The starting design is a 92-residue helical minibinder against a lipocalin/cytosolic fatty-acid binding domain-containing protein from Clostridiaceae. Every structure and outcome here is computed, and none rests on a binding measurement.

Target: MSDEVLLKMEGRWYLQYSGCPLWTRPDVSTVSFYYKVQHKGEVLIVGDRVEYKKKGRMRFRLGYDTPVQGIAATFRWRGKGVNRTFRKHFEVTILKEEYMVLFFEKTLTSPTSIDVVTRKRNLSAGEVQEIFAMLREDPTVKDYVKDLLPVRQS

Starting binder: MSLRKLLSKDKFFKLFEKFLKEFFSKNPNPTAEQLKEALMDFIDQAEVFFPGLDRDDFIYVLNKHKDEILEIMSKNLKDQAEQLFQDLIDYV

Predicted starting complex, target first:
């Protein structure tokens, strides 16, 4: 995993489209992912904060993303503190300046899904069309585009 | 019930029980409000990790194991355990 990938993913991304039903629920909105590159000893890890509104309250999911050695753009996520028993793997399959796609492999307990995140909170119709054109061509994500639903921004 | 949903329900309770025991291990004299906030945080994380489980699934599992949950909570918060359990159900 190159440090360039970590630096490009750092900062805030707004969740625009998701195949995960949690993020598209009527009572969930204003979802963003905040990534901060940190040192853990001699290696780099990523602080991972999901911010969202649920039932009128701002909520936070805290964790850490550790790069998987020998696999490009793949991370092992773990919850922070008492929630460290929550674990998941994901890949950054598309990483552009203005948008990024996260890919979550299916497990025995969850189906495969993707998340589309952007630097801007509000996208034009043209920007959305450009992103979806790229998604339909990417062999790792194109089959999951049909499952994407918009995430509520307000 | 699908195998994925059954496995998810079983794993959810195992993680909840471990979370609760670890909470009291790290917080031997907690306030009810401290536990309530931790319960909400746990549920929020669990909802992301178990996307195949809906609200009714979480409530079913928690009610199924109510006596075990109350026993754990009552070690430190005996007088508030019933209300804390109801607050948890209401939050879900």
């Amino acid at each position: 995993m190159s440090d360039e990938v970590l630096l490009k993913m750092e900062g805030r991304w707004y969740l625009q489209y998701s195949g995960c039903p949690l993020w598209t629920r009527p009572d969930v909105s204003t979802v963003s992912f905040y990534y901060k590159v940190q040192h853990k000893g001699e290696v780099l890890i990523v602080g991972d904060r999901v911010e969202y509104k649920k039932k009128g309250r701002m909520r936070f999911r805290l964790g850490y993303d550790t790069p998987v050695q020998g696999i490009a753009a793949t991370f092992r996520w773990r919850g922070k503190g008492v929630n460290r028993t929550f674990r998941k793997h994901f890949e950054v399959t598309i990483l552009k300046e203005e948008y990024m796609v996260l890919f979550f492999e299916k497990t025995l307990t969850s189906p495969t899904s993707i998340d589309v995140v952007t630097r801007k909170r509000n996208l034009s119709a043209g920007e959305v069309q450009e992103i979806f054109a790229m998604l339909r061509e990417d062999p790792t994500v194109k089959d999951y585009v049909k499952d994407l639903l918009p995430v509520r921004q307000s | 019930m699908s195998l994925r949903k059954l496995l998810s329900k079983d794993k959810f309770f195992k993680l909840f029980e471990k979370f609760l025991k670890e909470f009291f291990s790290k917080n031997p004299n907690p306030t009810a409000e401290q536990l309530k906030e931790a319960l909400m945080d746990f549920i929020d994380q669990a909802e992301v990790f178990f996307p195949g489980l809906d609200r009714d699934d979480f409530i079913y599992v928690l009610n199924k194991h109510k006596d075990e949950i109350l026993e754990i909570m009552s070690k430190n918060l005996k007088d508030q355990a019933e209300q804390l359990f109801q607050d948890l159900i209401d939050y879900v």

The binder's second helix supplies most of the interface, meeting the target's hydrophobic Leu22, Trp77 and Phe86 and its basic Arg25, Lys54 and Arg59. Helix 1 lies against the target loops around Val82 and Thr109. Each variant makes substitutions in the baseline, the best binder so far.

## Variant 1: F49L

Problem: Binder Phe49, in helix 2, rests against target Trp77, Phe86, Arg87 and Lys88. What does F49L do?

Solution: Computed binding goes down, and the model cannot place the binder reliably. Leucine is hydrophobic too, but probably cannot replace the ring's broad surface.

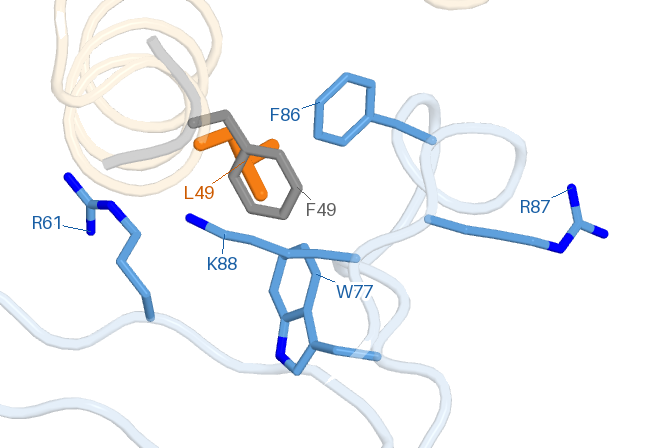
F49L near target Trp77 and Phe86, with the old side chain gray, the new one orange and target residues blue. Only one of the repeated predictions is pictured each time, with dashes for its possible hydrogen bonds; a bond that most other predictions lack is treated as absent in the text.

## Variant 2: S8T, K18L, V92Y

Problem: Binder Ser8 and Lys18 touch target Thr109 and Thr85 respectively, while terminal Val92 makes a backbone hydrogen bond with target Lys55. How do these substitutions fare?

Solution: Together they are predicted to be harmful. No dependable arrangement emerges, so the cause stays unclear.

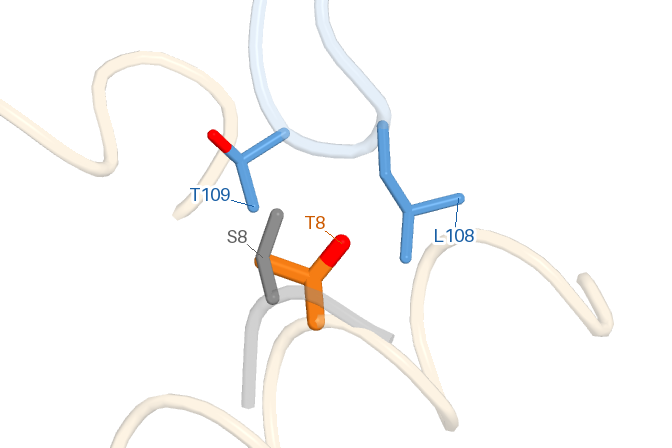
S8T beside target Leu108 and Thr109.

## Variant 3: E47R

Problem: Binder Glu47, in helix 2, touches target Leu22 and forms salt bridges with Arg25 and Lys54. What if E47R reverses its charge?

Solution: By the model, this variant is less likely to bind. Its placement is uncertain, but repulsion from those basic neighbors is a plausible cause.

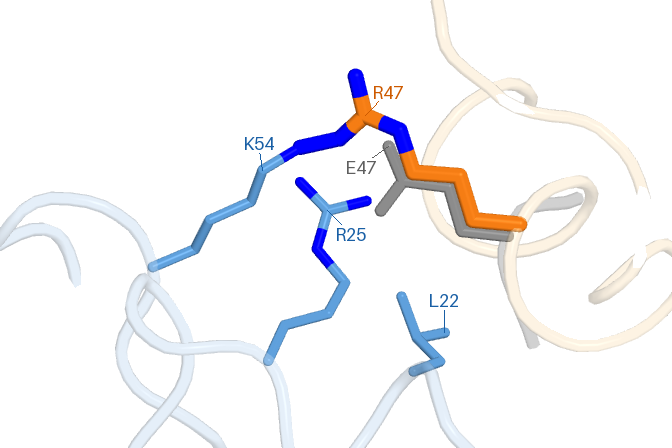
E47R with target Leu22, Arg25 and Lys54.

## Variant 4: F19N

Problem: In helix 1, binder Phe19 leans on target Val82. How does a smaller, polar asparagine compare?

Solution: Computed binding holds about level. Asn19 still touches target Val82 and hydrogen-bonds to its backbone and to Asn83, suggesting the ring is dispensable.

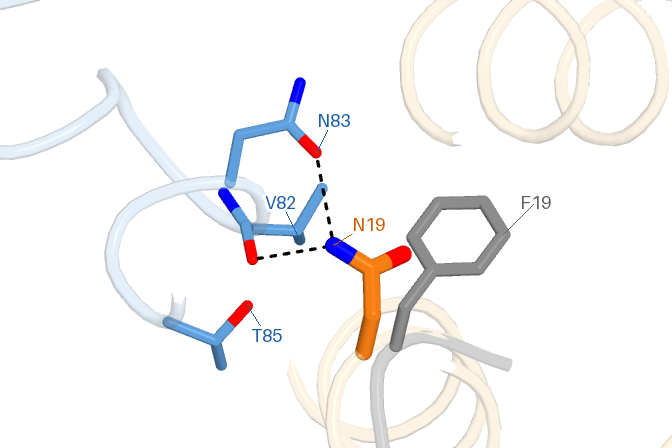
F19N beside target Val82, Asn83 and Thr85.

## Variant 5: R4K

Problem: Binder Arg4, early in helix 1, contacts target Thr109. What follows from R4K, which keeps the charge?

Solution: The substitution is predicted to be harmless. Lys4 finds no lasting partner and binder Phe49 loses target Trp77, so neither original contact seems essential.

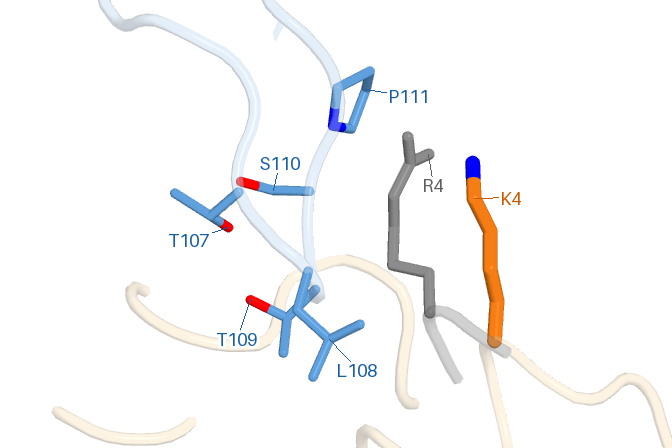
R4K along the target stretch from Thr107 to Pro111.

## Variant 6: F49D

Problem: Binder Phe49 has both aromatic and basic target neighbors, including Phe86 and Lys88. How does aspartate fare there?

Solution: F49D is predicted to destabilize the complex, leaving no trustworthy binding geometry. As with leucine, losing aromatic packing may be responsible, and burying a charge could add to the cost.

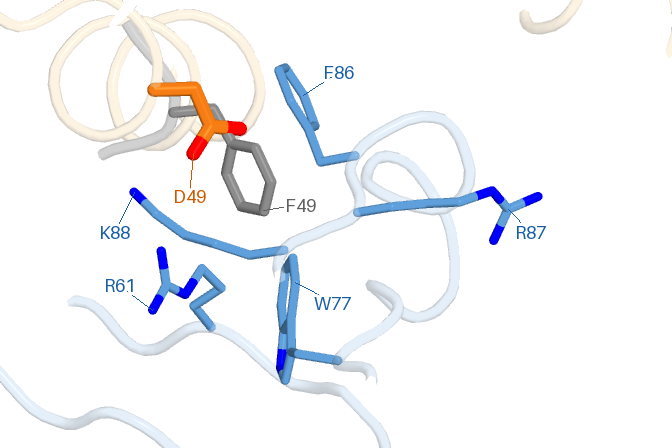
F49D among target Trp77, Phe86, Arg87 and Lys88.

## Variant 7: S8N, E47D, Y91L

Problem: Binder Ser8 touches target Thr109, binder Glu47 pairs with target Arg25 and Lys54, and binder Tyr91 hydrogen-bonds with target Lys55 and Arg59. What happens when all three change?

Solution: Computed binding falls, with no convincing docked structure. Aspartate's shorter reach might matter, but its effect is not isolated.

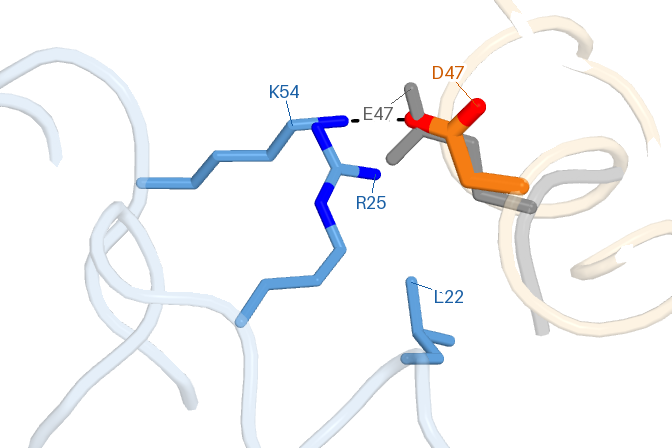
E47D with target Leu22, Arg25 and Lys54.

## Variant 8: F19G

Problem: F19G removes the binder side chain lying against target Val82. What is the effect?

Solution: The model finds binding about as likely as before. Gly19 only grazes target Val82 and Thr85, while binder Asp41 gains a backbone hydrogen bond with target Asn83. Position 19 appears tolerant.

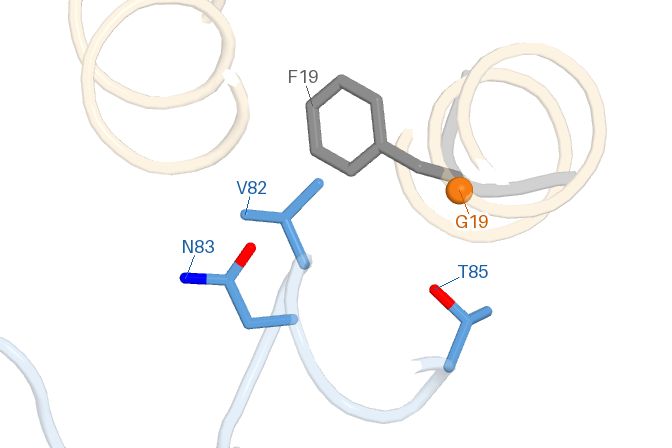
F19G near target Val82, Asn83 and Thr85.

## Variant 9: E22K, D41E, E47Y

Problem: Binder Glu22 and Asp41 form salt bridges with target Arg84 and Arg59 respectively, as binder Glu47 does with target Arg25 and Lys54. How does this trio of substitutions compare?

Solution: Predicted binding hardly moves, although all those bridges disappear. Lys22 faces the target's like-charged Arg84, Glu41 touches its Val82, and Tyr47 lies against its Leu22 and Arg25. New packing may offset the lost attraction.

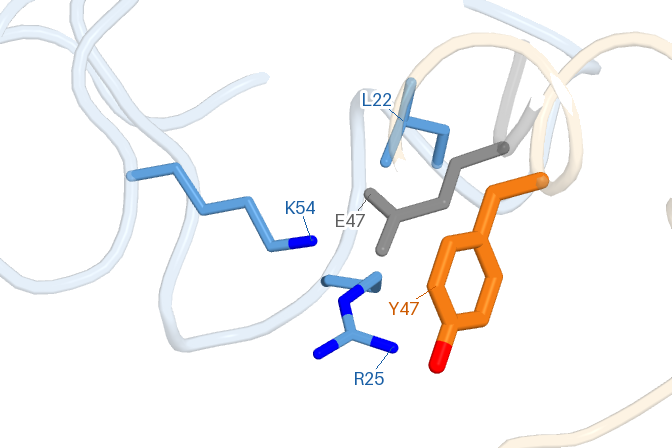
E47Y with target Leu22, Arg25 and Lys54.

## Variant 10: L15A, M40D, F50N

Problem: Binder Leu15 contacts target Phe86, which binder Phe50 just brushes, and binder Met40 lies along target Arg59. What do smaller or more polar replacements do?

Solution: They are predicted to be harmful, and the binder's position becomes uncertain. Lost hydrophobic surface, at the interface or within the binder, could explain it.

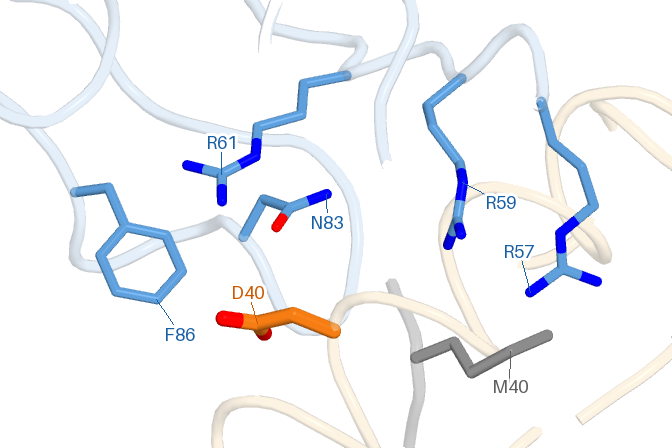
M40D near target Arg57, Arg59 and Arg61.

## Variant 11: Y91H

Problem: Binder Tyr91, in helix 4, hydrogen-bonds to target Arg59 and has a backbone hydrogen bond with Lys55. What does histidine change?

Solution: Computed binding is essentially unchanged, so the starting design remains the baseline. His91 rests on target Arg59 and makes a backbone hydrogen bond with Lys54, apparently an even trade.

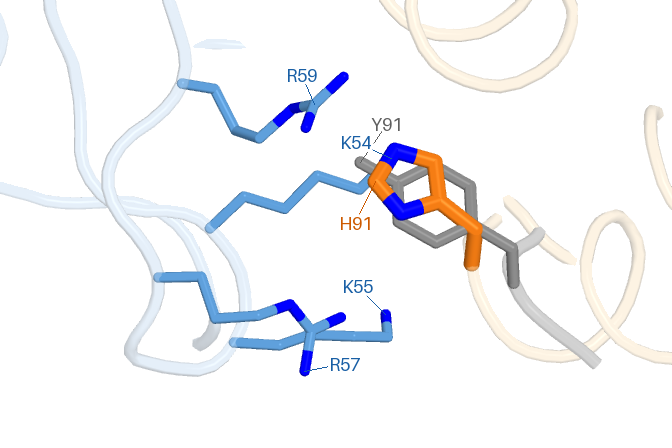
Y91H among target Lys54, Lys55, Arg57 and Arg59.

## Variant 12: E47Q

Problem: Binder Glu47 sits on target Leu22 and pairs with Arg25 and Lys54. What if E47Q keeps its size but removes its charge?

Solution: Computed binding rises sharply, and this becomes the baseline. Gln47 keeps target Leu22 and hydrogen-bonds to Arg25, while binder Glu37 and Val48 gain contacts with target Arg59 and Cys20. A neutral amide may suit this partly hydrophobic spot better than a charge or a bulky ring, though the contacts do not explain so large a gain.

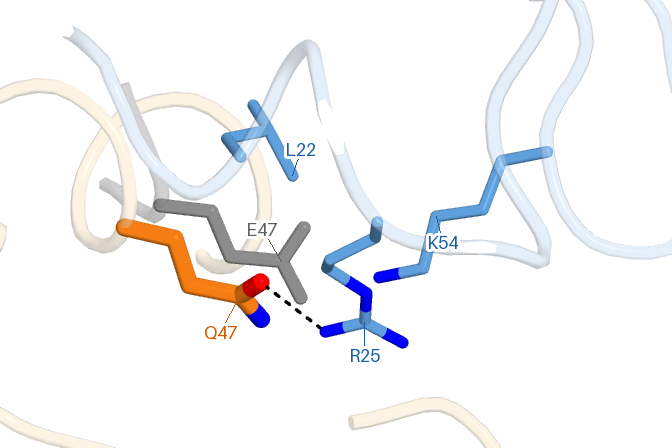
E47Q with target Leu22, Arg25 and Lys54.

## Variant 13: P51M

Problem: Binder Pro51, in the loop after helix 2, touches target Pro21 and Ser110. How does methionine fare?

Solution: P51M is predicted to stabilize the complex and joins the baseline. Met51 keeps both neighbors, reaches target Cys20 and Pro111, and makes backbone hydrogen bonds with Thr109 and Ser110. The longer side chain probably contributes, as may the backbone NH that proline lacks.

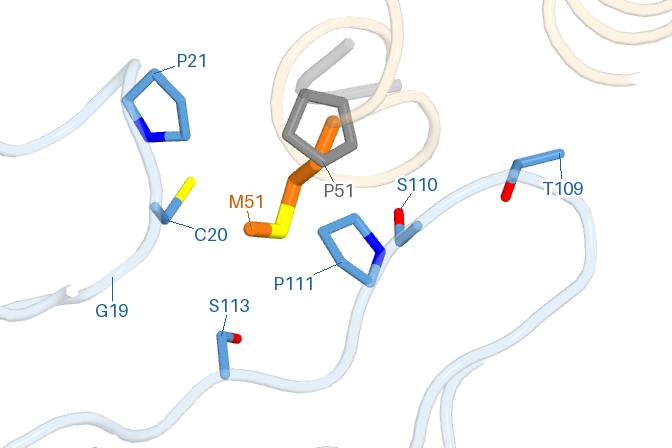
P51M among target Cys20, Pro21, Thr109, Ser110 and Pro111.

## Variant 14: R55N

Problem: Binder Arg55, in helix 3, now lies near the target's similarly charged Arg25. What does neutral asparagine do?

Solution: It is predicted to be harmless, without a clear gain, and is not kept. Asn55 hydrogen-bonds to target Arg25, so perhaps the repulsion it replaces was weak.

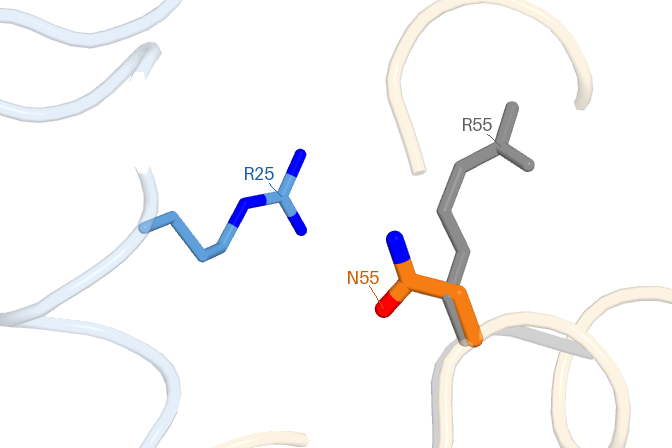
R55N beside target Arg25.

## Variant 15: D41E, V48Y, F50Y

Problem: Binder Asp41 contacts target Arg59, Val82 and Asn83; binder Val48 meets target Cys20, Leu22 and Trp23; binder Phe50 touches target Thr109. What happens when each grows?

Solution: The model rates this variant less likely to bind. Glu41 lacks the salt bridge to target Arg59, Tyr48 adds target Arg61 and Lys88, and Tyr50 keeps its partner. Binder Met51 loses target Pro21, hinting at crowding, but no single substitution can be blamed.

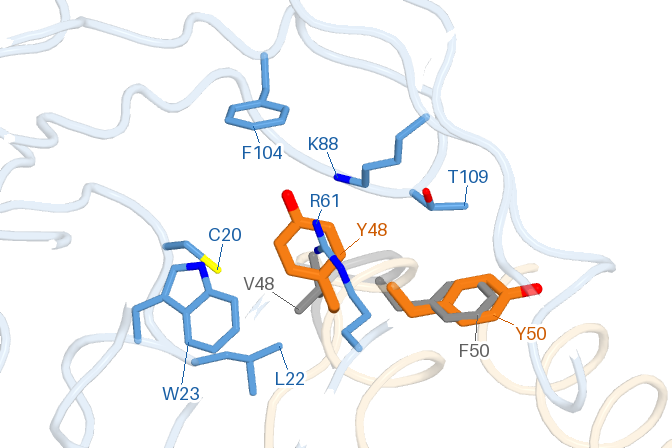
V48Y and F50Y with target Leu22, Trp23, Arg61, Lys88 and Thr109.

## Variant 16: F19M, Q45E, F50W

Problem: Binder Gln45, in helix 2, hydrogen-bonds to target Arg61 beside Trp77, Asn83 and Phe86. Binder Phe19 and Phe50 touch target Val82 and Thr109 respectively. What do these substitutions bring?

Solution: The set is predicted to be helpful, and all three enter the baseline. Glu45 forms a salt bridge with target Arg61, Trp50 spans target Phe86 and Thr109, and Met19 stays on target Val82. Charge pairing and the larger ring are plausible contributors, though neither is tested alone.

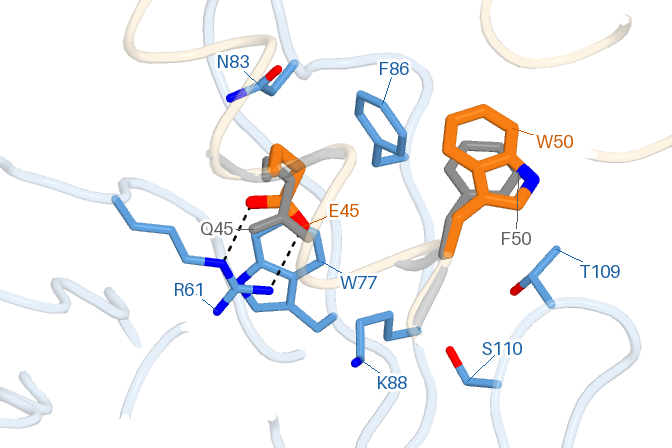
Q45E and F50W with target Arg61, Trp77, Phe86 and Thr109.

## Variant 17: A38M

Problem: Binder Ala38, in helix 2, scarcely reaches target Val82. What does a longer side chain do?

Solution: Computed binding stays about the same, and the baseline stands. Binder Met38 and Phe42 now both contact target Val82, where extra packing seems to matter little.

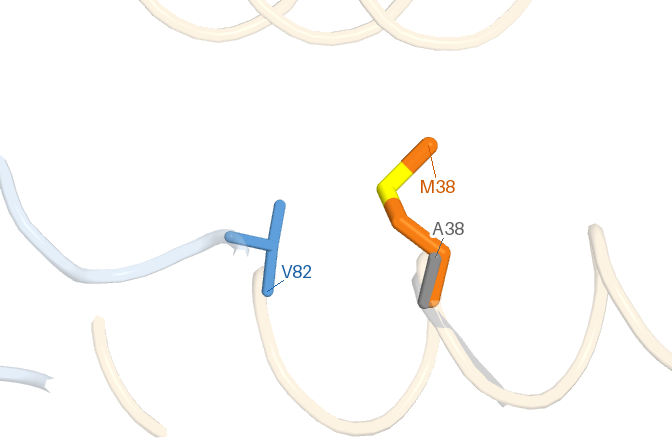
A38M beside target Val82.

## What the target wants

The best design carries F19M, Q45E, E47Q, F50W and P51M. By the model, it is far more likely to bind than the start, and its interface is confidently predicted.

Final binder: MSLRKLLSKDKFFKLFEKMLKEFFSKNPNPTAEQLKEALMDFIDEAQVFWMGLDRDDFIYVLNKHKDEILEIMSKNLKDQAEQLFQDLIDYV

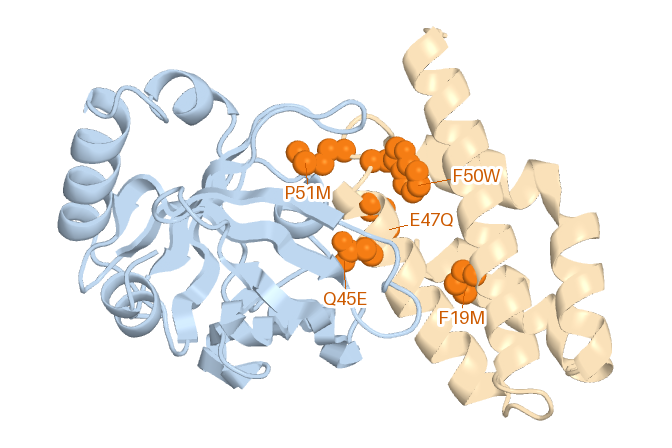
The final complex, with the target pale blue, the binder pale orange and side chains that differ from the start as orange spheres.

The predictions favor an interface carried by binder helix 2 and the following loop. The clearest preferences are neutral glutamine at 47 beside target Leu22 and Arg25, phenylalanine at 49 against target Phe86, and methionine at 51 between target Pro21 and Pro111. Glutamate at 45 facing target Arg61 and tryptophan at 50 are supported only as part of a combination.

Binder position 19 is permissive, and the substitutions tried alone at 4, 38, 55 and 91 make little predicted difference. The model disfavors leucine or aspartate at 49 and arginine at 47. Combined substitutions also suggest caution about enlarging position 48 or stripping hydrophobic side chains from 15, 40 and 50.